Interface edits in a minibinder against putative RNase MJ0125

A phenylalanine set among lysines and glutamates marks a largely helical patch on the target, putative RNase MJ0125 from Methanocaldococcus jannaschii. All structures and shifts in binding described here are computed, and none has been checked by experiment.

Target sequence: MPKRDIKAFLYDILSYMDDIINFTKDMDYEEFINNKAIKYAVIRCLEVIGEAVKKIPKDIREKYPHIPFKELAGMRDKLIHQYFGVDYLTVWETAKYEIPEIKKEFEKIIKDLEEK

Starting minibinder, 83 residues: PSWAVKRVVKRALRRLARAGGFTRAEALAELARQIAEYEEDMAGVPEQGSGPDRFSDALVQEALDYLDELIETEYGPYLRRAA

Computed backbone of the complex, before any changes:
């Protein structure tokens, strides 16, 4: 993937992370579990992020060992293989508490690429 | 601490706090469950980065230290004496 295409790709990933942050803003778990539209939107965003992370070049991933690329990629496969057993508590914890921290790390990648 | 350590410890404590609180024994049991679940989840994932596939003794010790730190600072109100 060319370096210019990588930045556009990363911005798309950040956009899905922003959507998740906005969907879960000012919300608790009880509100989340009772809102089908938000649950499905968040799950879809996580699935797209997981697929997108698998396409990030290895040389980029190796430069940022603090970013949980493996865990993010595994989320997509976990959700597919466990369709009838979707763990909504894990979905909530990933979306509400983990995605905001991961987004900050992805922003560092973009900043580094722009400074080169 | 590493993201893997943060994930298992924070998930354990958040889930126990949601359930109304915990004893230290319950916190240790839930941490062990979260580590086991993490290792199961990672066993099927192709190499995508530097994250661990399983918790070494050093990572387990780091997780225990971080658990104690969060109980002391953030989750103290949820700690119950054993009945």
């Amino acid at each position: 993937m060319p370096k210019r295409d990588i930045k556009a790709f990363l911005y798309d990933i950040l956009s899905y992370m922003d959507d998740i942050i906005n969907f879960t803003k000012d919300m608790d778990y009880e509100e989340f579990i009772n809102n089908k539209a938000i649950k499905y939107a968040v799950i879809r965003c996580l699935e797209v992020i997981g697929e997108a992370v698998k396409k990030i070049p290895k040389d980029i991933r190796e430069k940022y060992p603090h970013i949980p690329f493996k865990e993010l990629a595994g989320m997509r496969d976990k959700l597919i293989h466990q369709y009838f057993g979707v763990d909504y508590l894990t979905v909530w914890e990933t979306a509400k508490y983990e995605i905001p921290e991961i987004k900050k790390e992805f922003e560092k990648i973009i900043k580094d690429l722009e400074e080169k | 601490p590493s993201w893997a350590v943060k994930r298992v410890v924070k998930r354990a404590l958040r889930r126990l706090a949601r359930a109304g609180g915990f004893t230290r024994a319950e916190a240790l049991a839930e941490l062990a469950r979260q580590i086991a679940e993490y290792e199961e989840d990672m066993a099927g994932v192709p190499e995508q980065g530097s994250g661990p596939d399983r918790f070494s003794d050093a990572l387990v010790q780091e997780a225990l230290d971080y658990l104690d730190e969060l109980i002391e600072t953030e989750y103290g109100p949820y700690l119950r004496r054993a009945a």

Each variant is made from, and compared with, the best design so far, called the incumbent. Residues belong to the binder unless labelled as the target's.

The first variant makes two loop edits, Q48M and G51S, in a starting design that has no reliable placement on the target. Predicted binding is improved, and the variant becomes the incumbent. M48 lies against target K54, F69, K70 and A73, while S51 touches target K70 and hydrogen-bonds to target E71. Methionine plausibly suits this patch of ring and aliphatic carbons, although either edit could supply the gain.

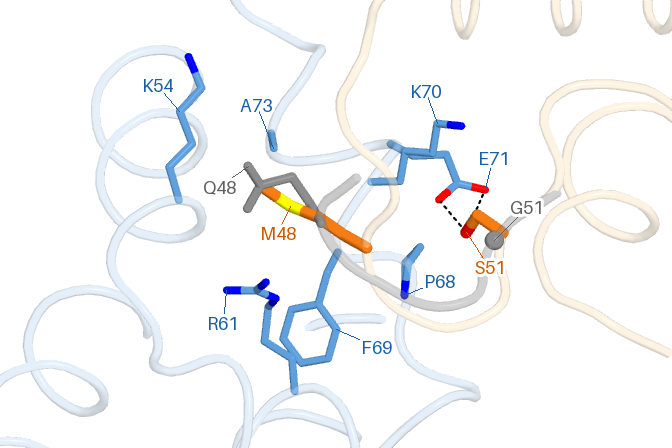
Q48M and G51S are shown near target K54, F69, K70, E71 and A73, with old side chains gray, new ones orange and target residues blue. In every panel, a dashed line is a polar contact in that particular model; a bond that most other predictions lack is treated as absent in the text.

The next variant combines A4N, K6Y, R18Y and V45E. In helix 1, A4 grazes target E71, K6 forms a salt bridge with target E101, and R18 rests on target Y29; loop residue V45 contacts target K70 and G74. Predicted binding is reduced. No dependable pose emerges, so the responsible edit is unclear.

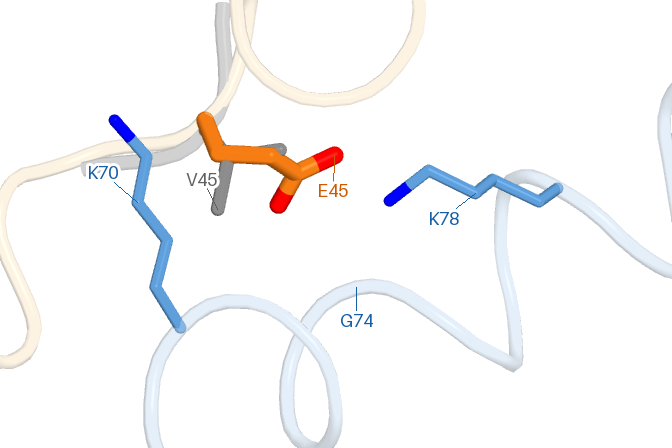
V45E is shown with target K70, G74 and K78.

R11K and D41L alter both helices. R11 forms salt bridges with target E93 and E98 and a hydrogen bond with target T94, while D41 in helix 2 touches target K78. The pair is predicted to diminish binding greatly, leaving the placement uncertain. Lysine may be unable to span the partners that arginine's broad guanidinium group reaches, but D41L could also contribute.

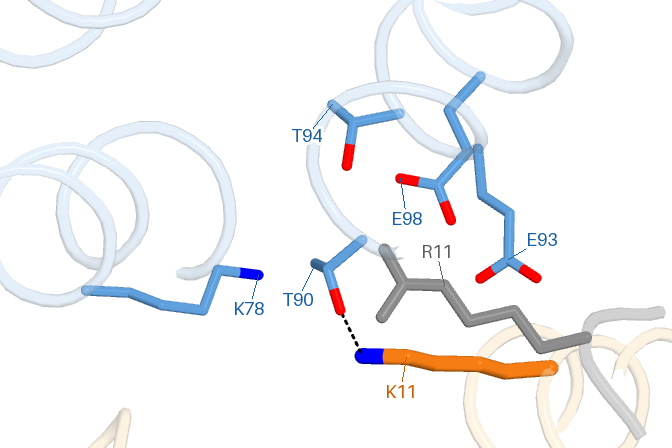
R11K appears among target E93, T94 and E98.

W3M and Y38M replace two aromatic residues. W3 in helix 1 lies across target P68, E71, E98, E101 and I102, and Y38 in helix 2 rests against and hydrogen-bonds to target E71. Predicted binding is sharply reduced. There is no trustworthy pose to inspect, but methionine offers neither a flat ring surface nor a hydrogen-bond donor, which may account for the loss.

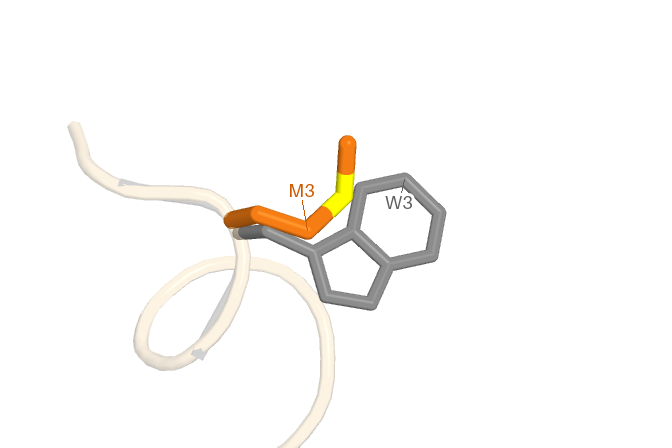
W3M is shown with the old binder laid onto the new pose and no target residue within drawing range.

E37Q neutralizes a helix 2 residue near the like-charged target D87, and P46W enlarges a loop residue that brushes target K70. The combination is predicted to be slightly deleterious. Q37 makes no lasting contact, and W46 remains peripheral. The loop gains backbone hydrogen bonds to target R61 but loses the E47 salt bridge to target K70 and the S50 hydrogen bond to target P65, perhaps an unfavorable trade.

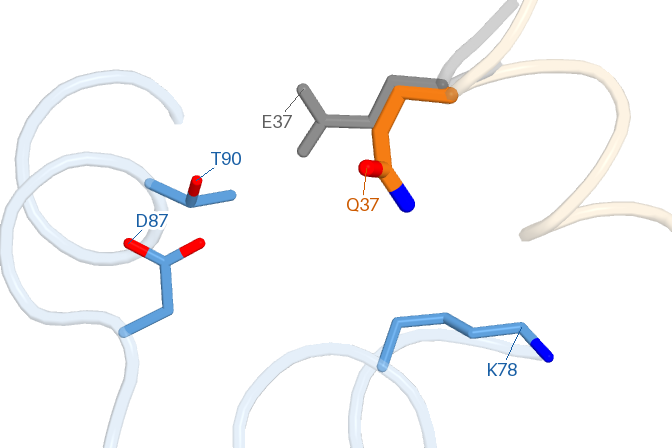
E37Q is shown beside target K78, D87 and T90.

R15W and E47H remove two charges. R15 in helix 1 touches target L89, hydrogen-bonds to target T90 and pairs with target E93; E47 in the loop pairs with target K70. Predicted binding is essentially unchanged, and the incumbent stays. W15 retains only target L89, and H47 skims target K70. A new salt bridge from R14 to target E93 may compensate.

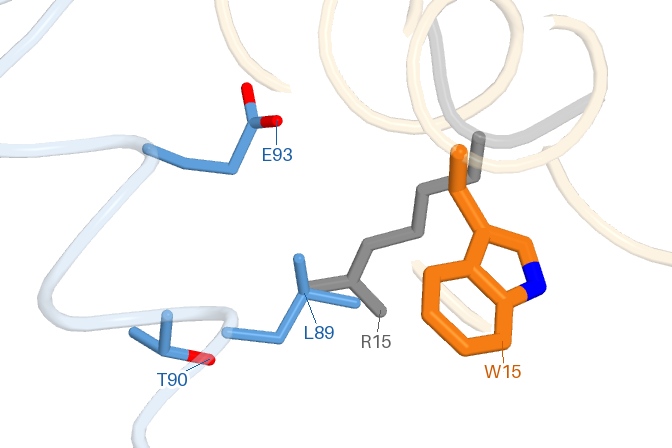
R15W appears with target L89, T90 and E93.

R7H and D41M change a helix 1 arginine that touches target E71 and pairs with target E98, along with the aspartate beside target K78. These edits are predicted to diminish binding. H7 hydrogen-bonds to target E98 and M41 contacts target E71 and K78, but R11 loses its bond to target T94 and W3 parts from target E101. Those losses, or poorer charge matching, may outweigh the added packing.

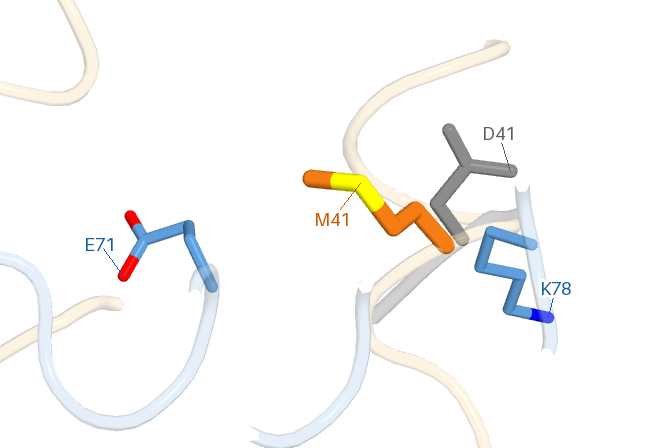
D41M is shown with target E71 and K78.

Y38K removes the ring resting on target E71, while M48W enlarges the side chain against target K54, F69, K70 and A73. The predicted effect is strongly deleterious, and the pose becomes unreliable. Tryptophan may be too bulky here, though the loss of Y38 is an equally possible cause.

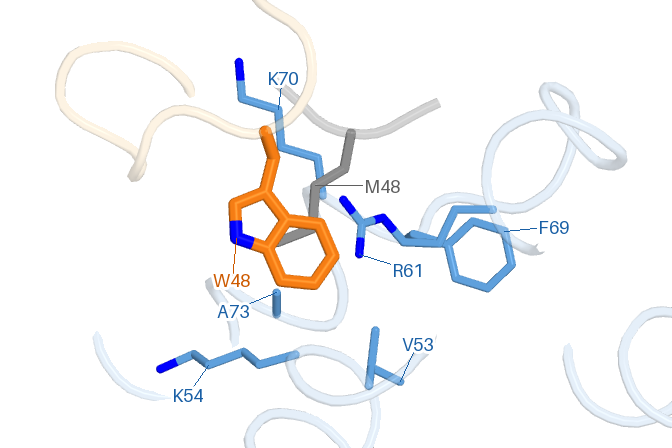
M48W appears among target V53, K54, R61, F69, K70 and A73.

E37R and R54E reverse two charges, one near target D87 and the other at a loop position with no stable partner. The result is predicted to be roughly neutral, and neither edit is kept. R37 forms a salt bridge with target D87, but D41 leaves target K78, possibly cancelling the benefit.

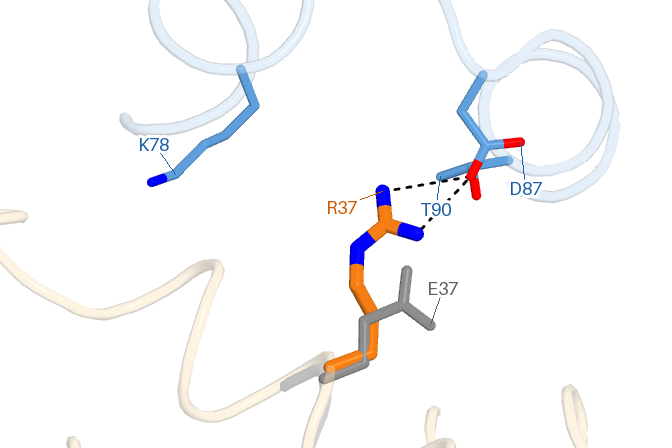
E37R is shown beside target K78, D87 and T90.

W3K, R18D, P46W and S51N are introduced together. They affect the tryptophan lying on target P68 and I102, the arginine on target Y29, and two loop residues near target K70, of which S51 also bonds to target E71. Predicted binding is greatly reduced, with no well-defined complex. Losing the W3 ring is one plausible cause among several.

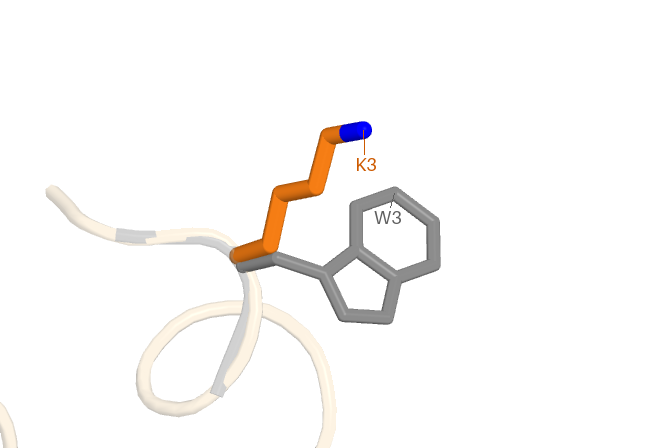
W3K is shown with the old binder superimposed on the new pose and no target residue near enough to draw.

R7L replaces the arginine contacting target E71 and E98, and R54K changes an unengaged loop residue. Predicted binding is about the same, so the incumbent stands. L7 packs against target E98, the new lysine stays free, and R18 trades target Y29 for a salt bridge with target E93. The charge at position 7 therefore appears dispensable.

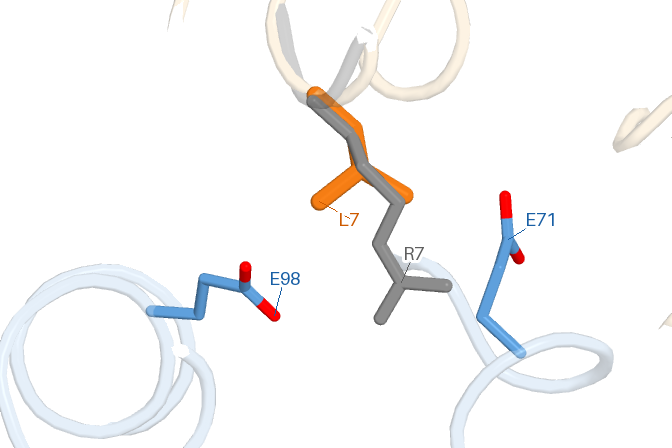
R7L appears with target E71 and E98.

W3V shrinks the side chain spanning target P68, I102 and nearby glutamates, while G49L adds bulk at a loop position without a steady contact. Together they are predicted to diminish binding markedly, and no credible pose results. Valine probably covers too little surface, although leucine might also restrict the loop.

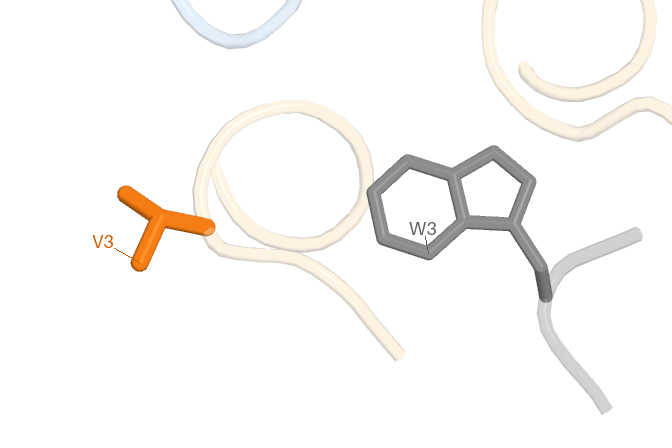
W3V is shown with the old binder overlaid on the new pose and no target residue close enough to include.

Another variant carries A4F, M42N, M48F and S51E. A4 grazes target E71, both S51 and helix 2 residue M42 contact target K70 and E71, and M48 occupies the patch around target F69. Predicted binding is reduced, and the placement is unresolved. Disturbed methionine packing or repulsion between E51 and target E71 could be responsible.

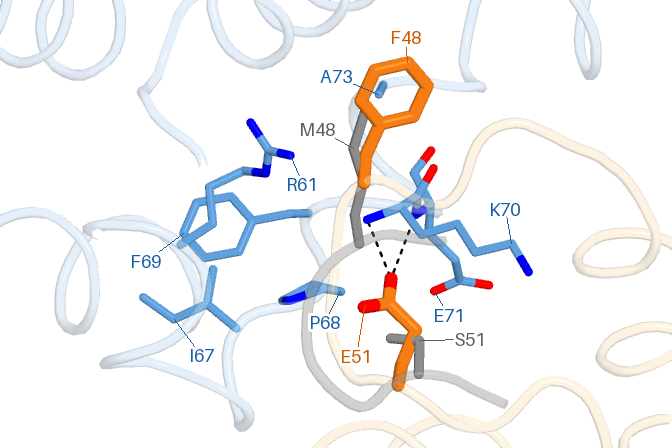
M48F and S51E appear near target R61, F69, K70, E71 and A73.

R7L returns alongside S50P. R7 contacts target E71 and E98, while loop residue S50 touches target P65 and hydrogen-bonds to its backbone. Predicted binding is slightly improved, and both edits enter the incumbent. L7 rests on target E98, and P50 meets target P65 without the hydrogen bond. Because R7L was neutral alongside R54K, proline is the likelier contributor, perhaps by stiffening the loop, but it is not tested alone.

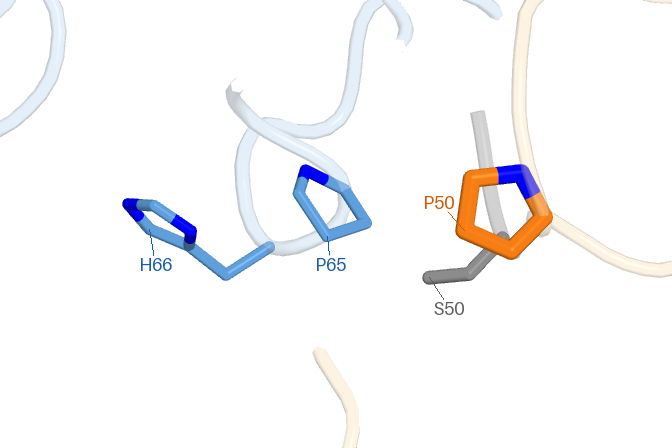
S50P is shown with target P65 and H66.

A4H, R14I, M48V and P50Y span helix 1 and the loop. A4 skims target E71, R14 lies on target Y97, M48 now contacts target V53, R61, F69, K70 and A73, and P50 meets target P65. The set is predicted to be highly deleterious and yields no reliable pose. Valine may lack methionine's reach, though the other edits confound that reading.

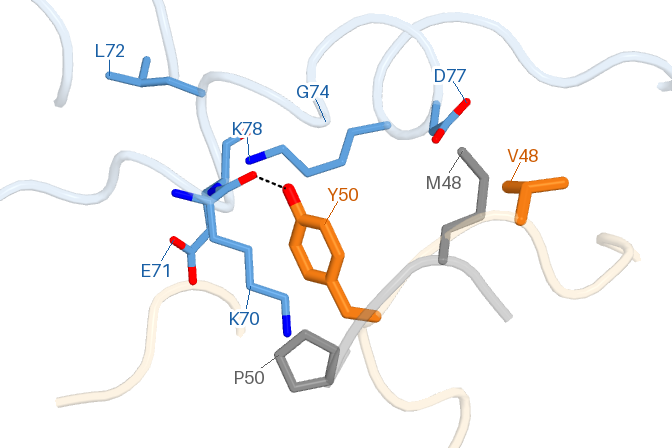
M48V and P50Y appear near target K70, E71, G74, D77 and K78, with the old binder laid onto the new pose.

A4Y, D41Q, M42W and M48E follow. A4 borders target E71, D41 now forms a salt bridge with target K78, M42 contacts target K70 and E71, and M48 sits against target F69. Predicted binding is severely reduced, leaving the complex ill-defined. A carboxylate on a nonpolar patch is likely to be costly, as is possible crowding by W42.

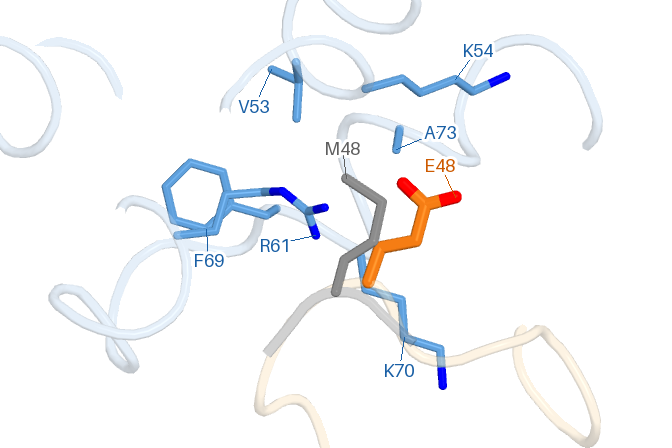
M48E is shown among target V53, K54, R61, F69, K70 and A73.

D53S removes a loop carboxylate paired with target K70, and R54K again alters its unengaged neighbor. These edits are predicted to be about neutral and are not retained. S53 hydrogen-bonds to target K70, apparently an adequate substitute. Elsewhere, R18 gains a salt bridge to target E30 as K10 loses one to target E101.

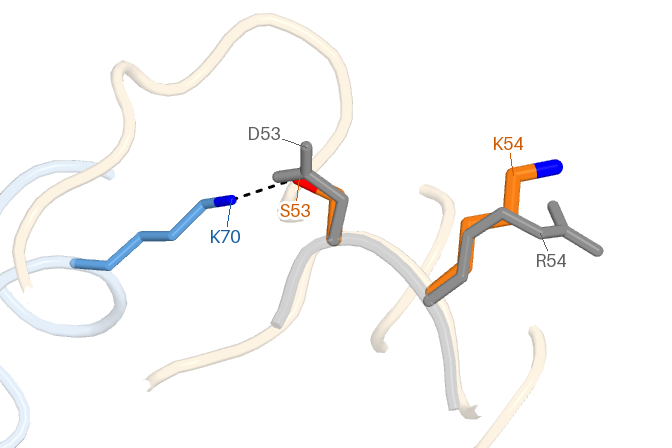
D53S and R54K are shown with target K70.

D53S is then combined with A19E, P46G and E47D. A19 in helix 1 has no steady partner, P46 brushes target K70, and both E47 and D53 pair with that lysine. The combination is predicted to boost binding and becomes the incumbent. D47 forms a salt bridge with target K58 and a backbone hydrogen bond to target R61, S53 bonds to target K70, and R18 engages target Y29 and E30. E19 stays free and G46 remains marginal. Glycine may let the loop present D47 to its new partners, but no single edit can be credited.

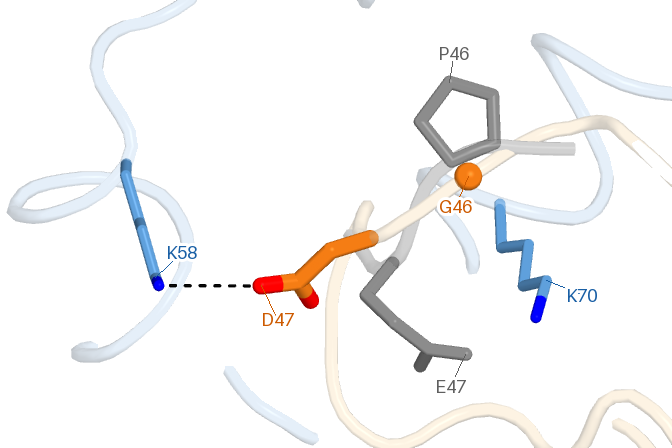
E47D and P46G appear with target K58 and K70.

Q34L in helix 2 and R54K in the loop change residues that have no persistent target contact. Predicted binding is reduced. Neither new side chain engages the target, so direct contacts do not explain the result. Indirect effects may matter, since R18, E37 and D47 lose polar links to target E30, K78 and R61, respectively.

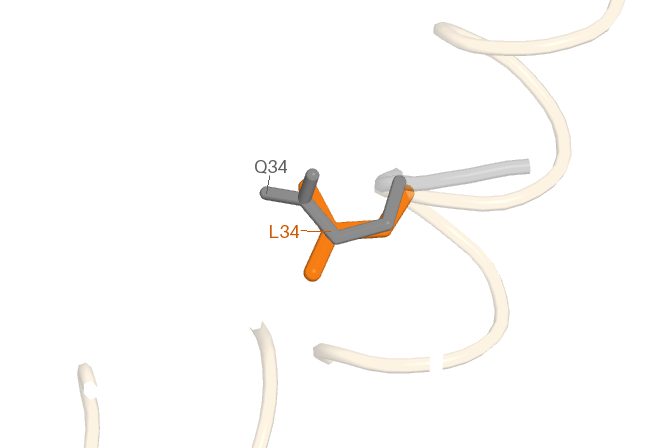
Q34L is shown with no target residue close enough to draw.

The best design overall carries R7L, A19E, P46G, E47D, Q48M, S50P, G51S and D53S. Its predicted binding is greatly improved over the start, and its interface is modelled with moderate confidence.

Final sequence: PSWAVKLVVKRALRRLAREGGFTRAEALAELARQIAEYEEDMAGVGDMGPSPSRFSDALVQEALDYLDELIETEYGPYLRRAA

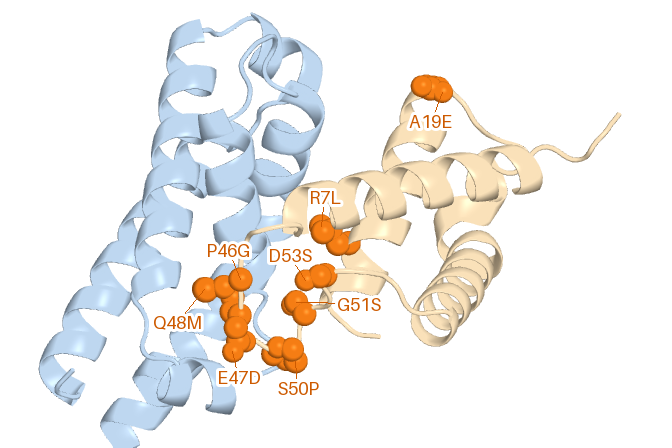
The final complex shows the target in pale blue and the binder in pale orange, with side chains that differ from the start as orange spheres.

The predictions favor two nonpolar anchors on the binder: a broad aromatic ring at position 3, against target P68 and I102, and a flexible methionine at position 48, against target F69 and A73. Every variant replacing W3 or M48 has reduced predicted binding, although each carries other edits too.

Around these anchors, the favored design matches the target's charges. Helix 1 offers K10, R11, R15 and R18 to target E101, E98, E93 and E30, respectively, while positions 7 and 15 tolerate leucine and tryptophan. Helix 2 presents acidic D41 to target K78, with Y38 and M42 covering target E71. In the loop, the models favor an acid at 47 near target K58, proline at 50, and small hydrogen-bonding side chains at 51 and 53. With the caution that edits are only assessed in combination, the predictions argue against losing the rings at 3 and 38, replacing R11, making position 41 nonpolar, or putting an aromatic, short branched or acidic side chain at 48.